Engineer: The site on this target, a DUF1380 domain-containing protein from Enterobacterales, has a tryptophan in a loop, with acidic residues close by. Here are the sequences to work from.
Target: MYGTVSQLCNRLKAQFEGDQKITLIIWRKEDVMRVMGEEHVTGETATEIICDLATWDRDAQHEAGVGAETLRVLADNICYAAERHNRLVTLSACDVEILLQAAERLPEAGPEGEASAVREALMRIHLAINE
Starting antibody Fv, VH then VL: VH: EVQLQQSGAELVKPGASVKLSCTASGFYISGHAMHWVKQRPEQGLEWIGRIVHVFNLIKYDPKFQGKATITADTSSNTAYLQLSSLTSEDTAVYYCARGNPLLYWGQGTTLTVSS VL: DIVLTQSQKFMSTSVGDRVSVTCKASQNVNFDLAWYQQKPGQSPKALIYSADTRQSGVPDRFTGSGSGTDFTLTISNVQSEDLAEYFCQQYEDSLLTFGGGTKLEIK

Computed backbone of the complex, before any changes:
């Protein structure tokens, strides 16, 4: 189960009889970061790890185990996938110019952080083209 | 946004094998449970199996053991369903889905097995 | 295997009516039941999970109820776009199973 404390409380009440004894093993984002080392795992990665576990069936969770070794493996896999996202791609300057002009014609919208990332990407593209 | 894009329709002969694909966007498949489901025109939905790729945790319905092989590729963010020794009983629409329960579904791939 | 039985294969109703689709499990599945809508020519769409929780974007005229072995999907104020087949699915066990489906026809 993954969610807010309120959501999880409601789901537990709906799923189990009130006098049924169970054991809960709780992983918060902060717990993942503490176990993994904050210099190795960001808050976003820690949240993604917990979300990934929530999509597993009970047999998968029991077979892999939900401990520090499992968290390390999930973190490494996320980093590997992120490396694929950040890989270098070679394009002709002509194609890049066409895409850059189209991107610069679009009005800026969305959160300030998203707009900052777009501006930084555009700046890197401009520098690369003008080398 | 979470999307699952499946490969196009297939027309194959009996005895052949086929490999169907399901490419995810908006998330990384390797840490999620990815499922395959079969639907025949006169039949309901049949669960084939699931993969949690990062740990190589693969489970099949016994009816599909030996028929189906579920794999995934992290570099292309794609799950695969391979069906072997095809017969007319394998003619169906095949869906990929994410999660438990199955909240996100692909558009389906129609497989026709005909001589 | 957990067998899910939808006793009504076909149901006919009119716009504005209230209809209930039932699903019976062969053993206790607690609250781990989902409902799907499949319109002609489309993939299944999740309506309800955890027996009674609506998926985001699903109109509030769709309600799920029940627990254990007996479950109901209720469609109030039926609309013409509700023409579809409705499936239940249990996920209490790792071997997922589906109900046989109920086709809703709208006069």
């Amino acid at each position: 189960m993954y969610g807010t404390v309120s959501q999880l409380c409601n789901r537990l009440k709906a799923q189990f009889e009130g006098d049924q004894k169970i054991t809960l093993i709780i992983w918060r984002k902060e717990d993942v970061m503490r176990v993994m080392g904050e210099e190795h795992v960001t808050g976003e990665t820690a949240t993604e790890i917990i979300c990934d576990l929530a999509t597993w069936d009970r047999d998968a969770q029991h077979e892999a185990g939900v401990g520090a070794e499992t968290l390390r493996v999930l973190a490494d896999n996320i980093c590997y996938a992120a490396e694929r996202h950040n890989r270098l791609v070679t394009l002709s300057a002509c194609d890049v110019e066409i895409l850059l002009q189209a991107a610069e014609r679009l009005p800026e919208a969305g959160p300030e952080g998203e707009a900052s990332a777009v501006r930084e990407a555009l700046m890197r593209i401009h520098l690369a083209i003008n080398e | 946004e979470v999307q699952l894009q499946q490969s196009g329709a297939e027309l194959v002969k009996p005895g052949a094998s086929v490999k169907l694909s399901c490419t995810a966007s908006g998330f990384y498949i390797s840490g999620h449970a990815m499922h395959w489901v079969k639907q025949r025109p006169e039949q309901g939905l049949e669960w084939i199996g699931r993969i949690v790729h990062v740990f190589n945790l693969i489970k099949y319905d016994p009816k599909f053991q030996g028929k189906a092989t579920i794999t995934a590729d992290t570099s292309s963010n794609t799950a695969y369903l391979q069906l072997s020794s095809l017969t007319s009983e394998d003619t169906a629409v095949y869906y990929c889905a994410r999660g438990n329960p199955l909240l996100y579904w692909g558009q389906g791939t129609t497989l026709t097995v005909s001589s | 295997d957990i067998v899910l039985t939808q006793s009504q294969k076909f149901m006919s109703t009119s716009v504005g009516d209230r209809v209930s689709v039932t699903c019976k499990a062969s053993q206790n599945v607690n609250f781990d039941l989902a409902w799907y809508q499949q319109k002609p020519g489309q993939s299944p769409k999740a309506l309800i999970y955890s027996a009674d929780t609506r998926q985001s974007g699903v109109p509030d005229r769709f309600t799920g109820s029940g627990s254990g072995t007996d479950f109901t999907l209720t469609i109030s104020n039926v609309q013409s776009e509700d023409l579809a087949e409705y499936f239940c699915q249990q996920y209490e066990d790792s071997l997922l199973t589906f109900g046989g489906g109920t086709k809703l026809e709208i006069k």
Numbering runs sequentially along each chain. HC and LC mark the binder's chains, and a residue with neither label belongs to the target. What faces that tryptophan, W56, at the start?

Analyst: HC F55 and HC V52 pack on it, and the backbone of HC G31 hydrogen-bonds to it. Nearby, HC R50 and HC K59 pair with D57 and D59, while LC E92 pairs with R58. All of this, poses and verdicts on binding alike, is computed by structure prediction; none of it is measured.

Engineer: The first mutant is HC G26Y/L57I, with one replacement in CDR-H1 and one in CDR-H2. What do the old residues do?

Analyst: HC G26 has no steady contact, and HC L57 packs on A60 and E63. The predicted effect is positive, so this mutant becomes the current lead. HC Y26 now packs on R84, and HC I57 keeps both old contacts and adds D59. The branched side chain probably suits this small patch, though the two replacements can't be separated.

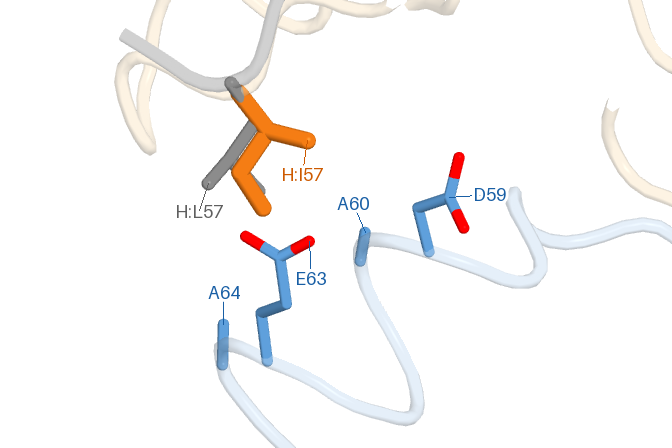
Close-up of HC L57I, the old binder laid onto the new pose, with the old side chain in gray, the new one in orange and target residues D59, A60, E63 and A64 in blue. Only one of the repeated predictions is pictured each time, with dashes for its possible hydrogen bonds; the text follows the consensus of the predictions, so the two can differ.

Engineer: Next come two neighbors in CDR-L1, LC N30Y/F31M.

Analyst: LC N30 hydrogen-bonds to Q15 and packs on it. LC F31 lies across R11, A14 and Q15. By the model, the double mutant is more likely to bind, and it takes over as the current lead. LC Y30 packs on Q15 and reaches F16, while LC M31 keeps R11 and Q15 but gives up A14. An aromatic ring near F16 is a plausible gain.

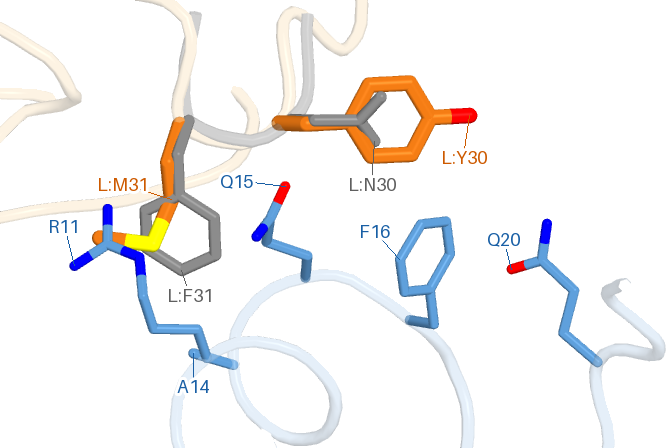
Close-up of LC N30Y and LC F31M, with target residues R11, A14, Q15, F16 and Q20 drawn.

Engineer: What if LC Y30 loses only its hydroxyl, while CDR-H1 loses a whole side chain? That is HC Y28G/LC Y30F.

Analyst: In the current lead, HC Y28 packs on Y80, and LC Y30 on Q15 and F16. This pair is predicted to weaken binding, and the lead stays. HC G28 has no steady contact, LC F30 holds only Q15, and the whole pose shifts. Losing the ring at HC 28 may matter, but the shift blurs any assignment.

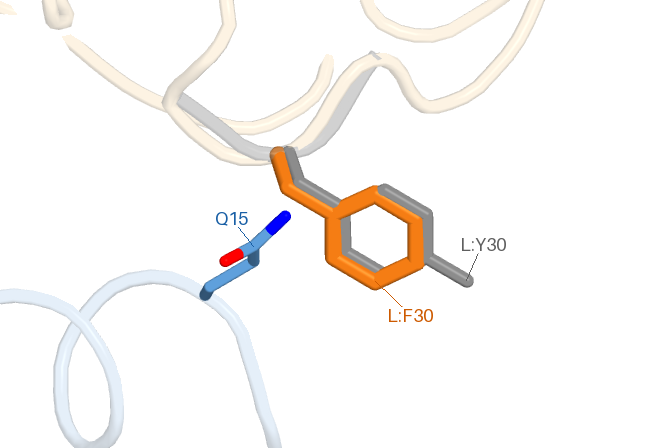
Close-up of LC Y30F, the old binder laid onto the new pose, with target residue Q15 drawn.

Engineer: HC F27M/LC S50R alters CDR-H1 and brings a long, charged side chain into CDR-L2.

Analyst: HC F27 only grazes Y80, whereas the backbone of LC S50 hydrogen-bonds to R11. The mutant is less likely to bind, by the model, so nothing carries forward. HC M27 still grazes Y80. LC R50 sets a positive charge close to R11, and the salt bridge from LC D52 to R11 disappears. Repulsion between like charges is the likely problem.

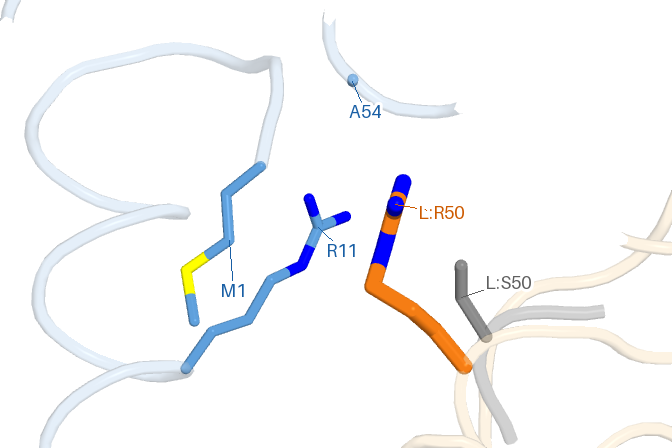
Close-up of LC S50R, with target residues M1, R11 and A54 drawn.

Engineer: Same two positions, different side chains: HC F27L/LC S50H.

Analyst: The starting contacts are as before, a light touch on Y80 and a backbone hydrogen bond to R11. Again the predicted effect is negative, and the current lead holds. LC H50 packs on R11 but the backbone bond is gone. HC L27 brushes N77, Y80 and A81, while HC G31 and HC H32 lose their contacts with N77. Both larger side chains tried at LC 50 cost that backbone bond, which may be part of the reason.

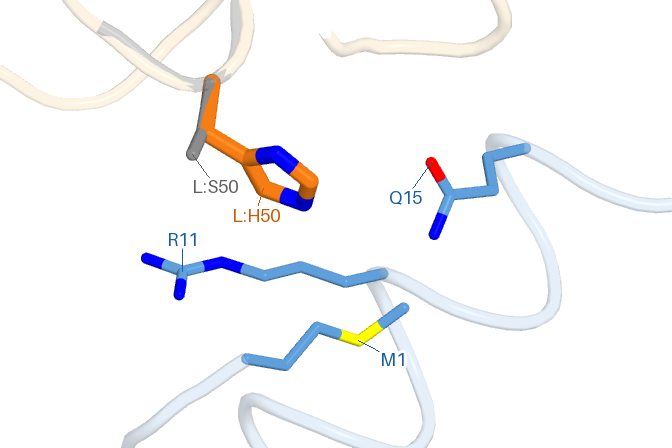
Close-up of LC S50H, the old binder laid onto the new pose, with target residues M1, R11 and Q15 drawn.

Engineer: Now HC G31Q/F55L, which touches the heavy-chain residues around W56 and N77.

Analyst: HC G31, in CDR-H1, offers a backbone hydrogen bond to N77. HC F55, in CDR-H2, packs on W56, A64, E69 and V73. The model expects binding to weaken sharply, so the lead is unchanged. HC Q31 actually gains contacts, with D52, N77, I78 and W56, but HC L55 loses E69, and HC R50 no longer packs on D57. Leucine lacks the flat aromatic face that phenylalanine offers W56, a likely though unisolated cause.

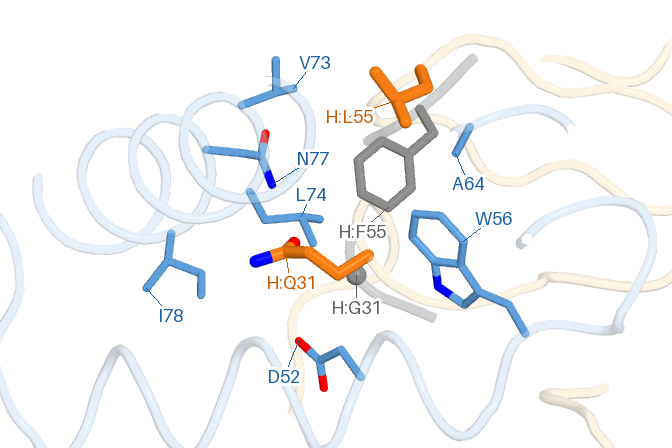
Close-up of HC G31Q and HC F55L, the old binder laid onto the new pose, with target residues D52, W56, A64, V73, L74, N77 and I78 drawn.

Engineer: HC N100S/LC Y30D pairs a small change in CDR-H3 with an acid in CDR-L1.

Analyst: HC N100 lightly touches T55 through R58, and LC Y30 packs on Q15 and F16. This mutant is far less likely to bind, by the model, and is set aside. HC S100 forms a backbone-to-backbone hydrogen bond with T55, yet LC D30 keeps only Q15. An acid can't replace the ring against F16, which may explain part of the drop.

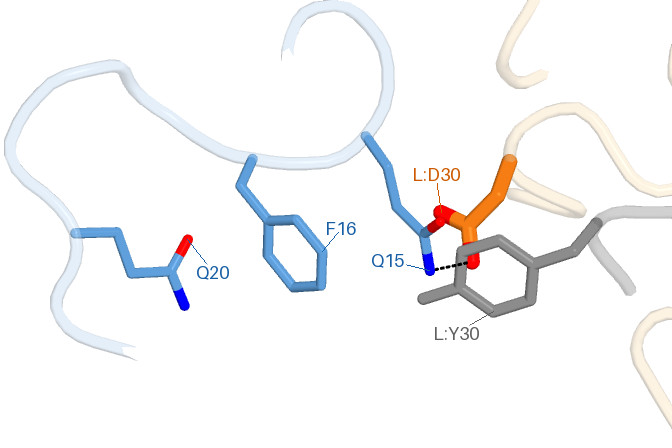
Close-up of LC Y30D, with target residues Q15, F16 and Q20 drawn.

Engineer: What about HC L102P/LC T53I, in CDR-H3 and CDR-L2?

Analyst: HC L102 has no steady contact, and LC T53 just brushes R11. The pair is predicted to strengthen binding and becomes the current lead. HC P102 still touches nothing steadily, but LC I53 packs on R11. Elsewhere, HC K59 gains a salt bridge with E63, and the HC N100 side chain hydrogen-bonds to the backbone of W56. Isoleucine's extra greasy surface probably helps against the carbon chain of R11; the proline's share is unknown.

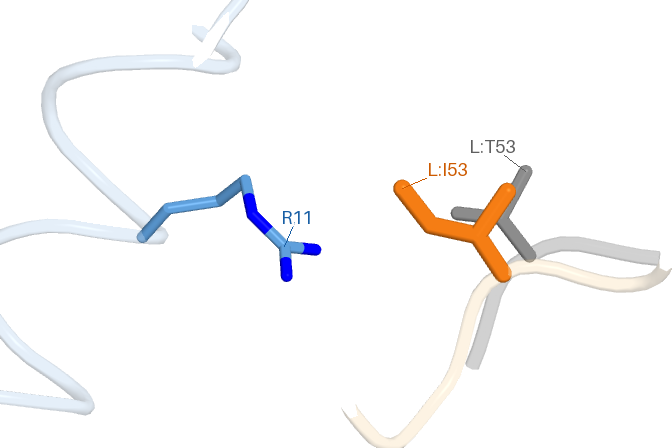
Close-up of LC T53I, with target residue R11 drawn.

Engineer: HC Y26W/I57A goes back to the two heavy-chain positions from the first mutant.

Analyst: HC Y26 now only skims Y80 and R84, while HC I57 packs on D59, A60 and E63. Predicted binding falls steeply, and the lead stands. HC W26 finds no steady contact, HC A57 barely reaches E63, and the pose shifts. Alanine is probably too small to fill the space at HC 57.

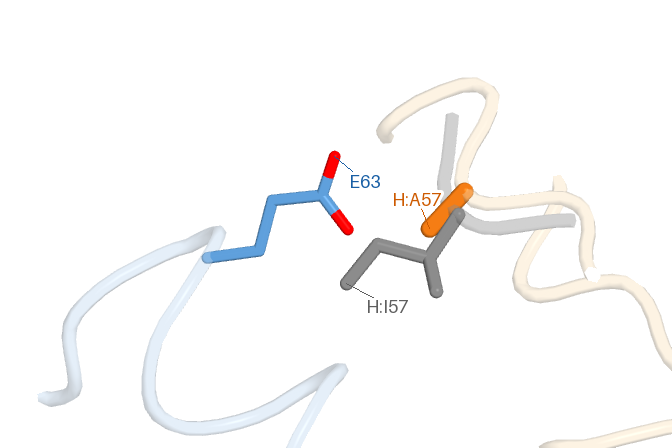
Close-up of HC I57A, the old binder laid onto the new pose, with target residue E63 drawn.

Engineer: Then try the opposite, a bigger side chain at that position: HC I57F/LC M31Y.

Analyst: HC I57 has the contacts just described, and LC M31 packs on R11 and Q15. The predicted effect is strongly negative, leaving the current lead in place. Curiously, HC F57 keeps every contact and adds A64, and LC Y31 keeps both of its own. What goes missing is nearby: HC K59 loses D59 and E63, and HC N100 loses W56. The ring's bulk may disturb those neighbors.

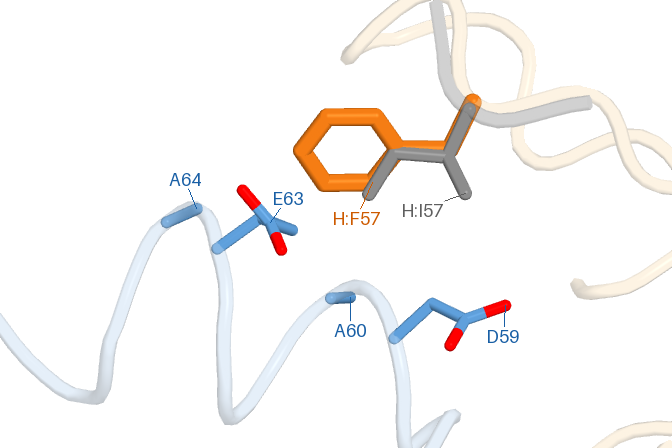
Close-up of HC I57F, with target residues D59, A60, E63 and A64 drawn.

Engineer: On the light chain, LC Y30W/D52Q swaps one aromatic for another and removes a charge.

Analyst: LC Y30 packs on Q15 and F16, and LC D52 makes a salt bridge with R11. By the model, this mutant is much less likely to bind, so it is dropped. LC W30 touches the same two residues, but LC Q52 scarcely meets R11, which also loses LC M31 and LC S50. Neutral glutamine can't form the salt bridge, so that loss is a reasonable suspect.

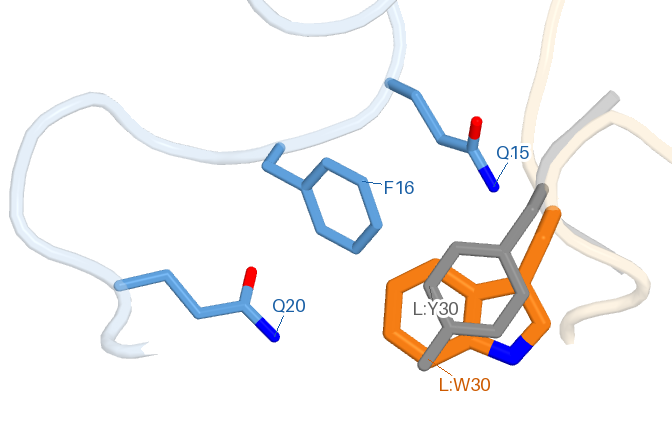
Close-up of LC Y30W, with target residues Q15, F16 and Q20 drawn.

Engineer: HC Y26G/LC Y30D restores the original glycine at HC 26 and retries the acid at LC 30.

Analyst: HC Y26 has only its light touches on Y80 and R84, and LC Y30 its packing on Q15 and F16. Binding is predicted to weaken, though not drastically, and the lead is kept. HC G26 grazes Y80 alone, and LC D30 again loses F16. The missing aromatic ring at LC 30 fits the result, but HC 26 changes too.

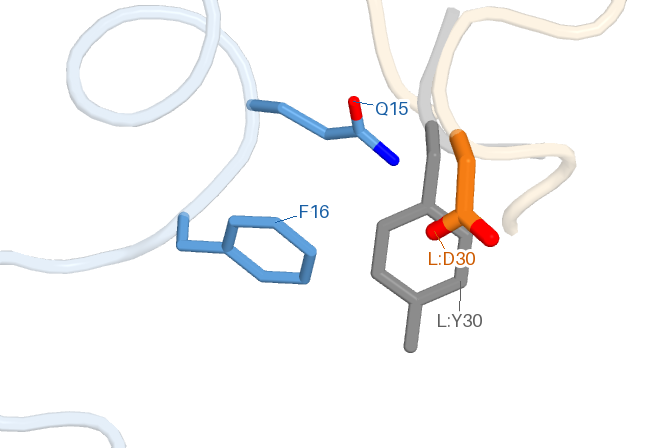
Close-up of LC Y30D, with target residues Q15 and F16 drawn.

Engineer: Does a branched side chain work at HC 55? The mutant is HC F55I/LC Y91F, the second replacement being in CDR-L3.

Analyst: HC F55 packs on W56, A64, E69, T70 and V73, while LC Y91 barely meets R58. The model predicts a large loss, and the lead remains. HC I55 holds just A60 and A64, and LC F91 is as marginal as the tyrosine. As with leucine, the aromatic surface facing W56 is gone, the likeliest reason.

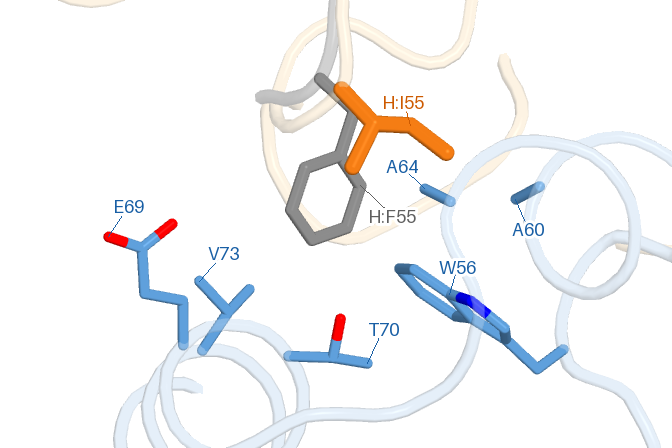
Close-up of HC F55I, with target residues W56, A60, A64, E69, T70 and V73 drawn.

Engineer: And HC G31T/LC M31Q, one replacement in each chain's first CDR?

Analyst: The backbone of HC G31 hydrogen-bonds to N77, and LC M31 packs on R11 and Q15. This one is far less likely to bind, by the model, and the lead is retained. HC T31 hydrogen-bonds to N77 and packs on V73; LC Q31 hydrogen-bonds to R11 and Q15 but packs only on Q15. New polar contacts don't make up the difference, and the contacts alone don't explain why.

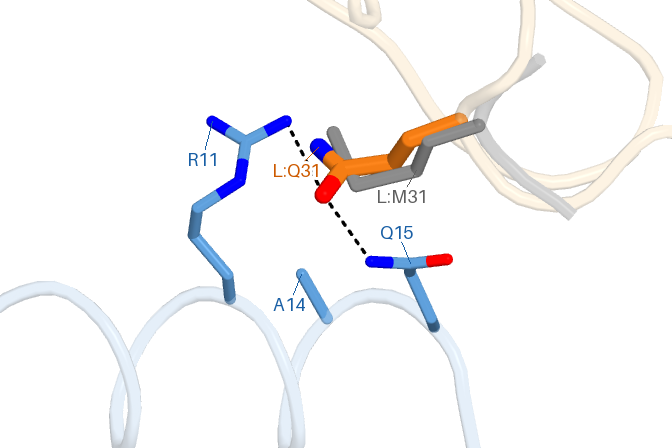
Close-up of LC M31Q, with target residues R11, A14 and Q15 drawn.

Engineer: So which design finishes as the best?

Analyst: It is the mutant that added HC L102P/LC T53I, carrying HC G26Y/L57I and LC N30Y/F31M as well. It is predicted to bind far better than the start.
Final design, VH then VL: VH: EVQLQQSGAELVKPGASVKLSCTASYFYISGHAMHWVKQRPEQGLEWIGRIVHVFNIIKYDPKFQGKATITADTSSNTAYLQLSSLTSEDTAVYYCARGNPPLYWGQGTTLTVSS VL: DIVLTQSQKFMSTSVGDRVSVTCKASQNVYMDLAWYQQKPGQSPKALIYSADIRQSGVPDRFTGSGSGTDFTLTISNVQSEDLAEYFCQQYEDSLLTFGGGTKLEIK

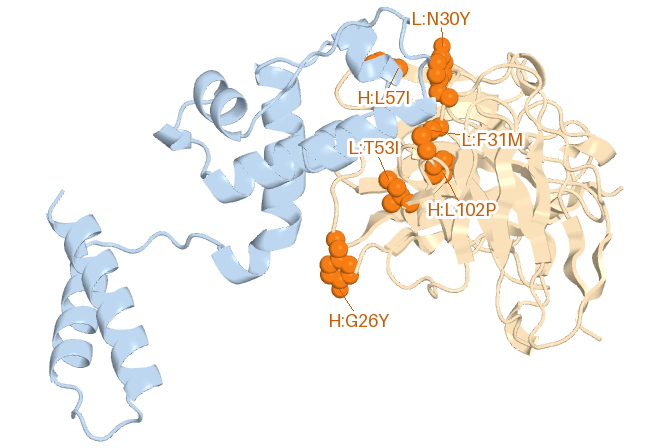
The whole final complex, with the target pale blue, the binder pale orange and the side chains that differ from the start shown as orange spheres.

Engineer: What does this target want from a binder?

Analyst: The predictions favor an aromatic at HC 55, against W56 and the helix residues A64, E69, T70 and V73; leucine and isoleucine both fare far worse there, each alongside another replacement. HC 57 favors a mid-sized, branched side chain: isoleucine does better than leucine, alanine or phenylalanine in the pairs tried. Glycine is the safer choice at HC 31. Basic HC R50 and HC K59 suit the acids D57, D59 and E63, though neither is varied here.

On the light chain, tyrosine at LC 30 covers Q15 and F16, and every departure from it sits in a losing mutant. R11 favors methionine at LC 31, an acid at LC 52, a greasy side chain at LC 53 and a small residue at LC 50. Avoid positive charge beside R11, and don't count contacts as proof: several losing mutants gain them. Since every mutant pairs two replacements, these remain leanings to test one at a time.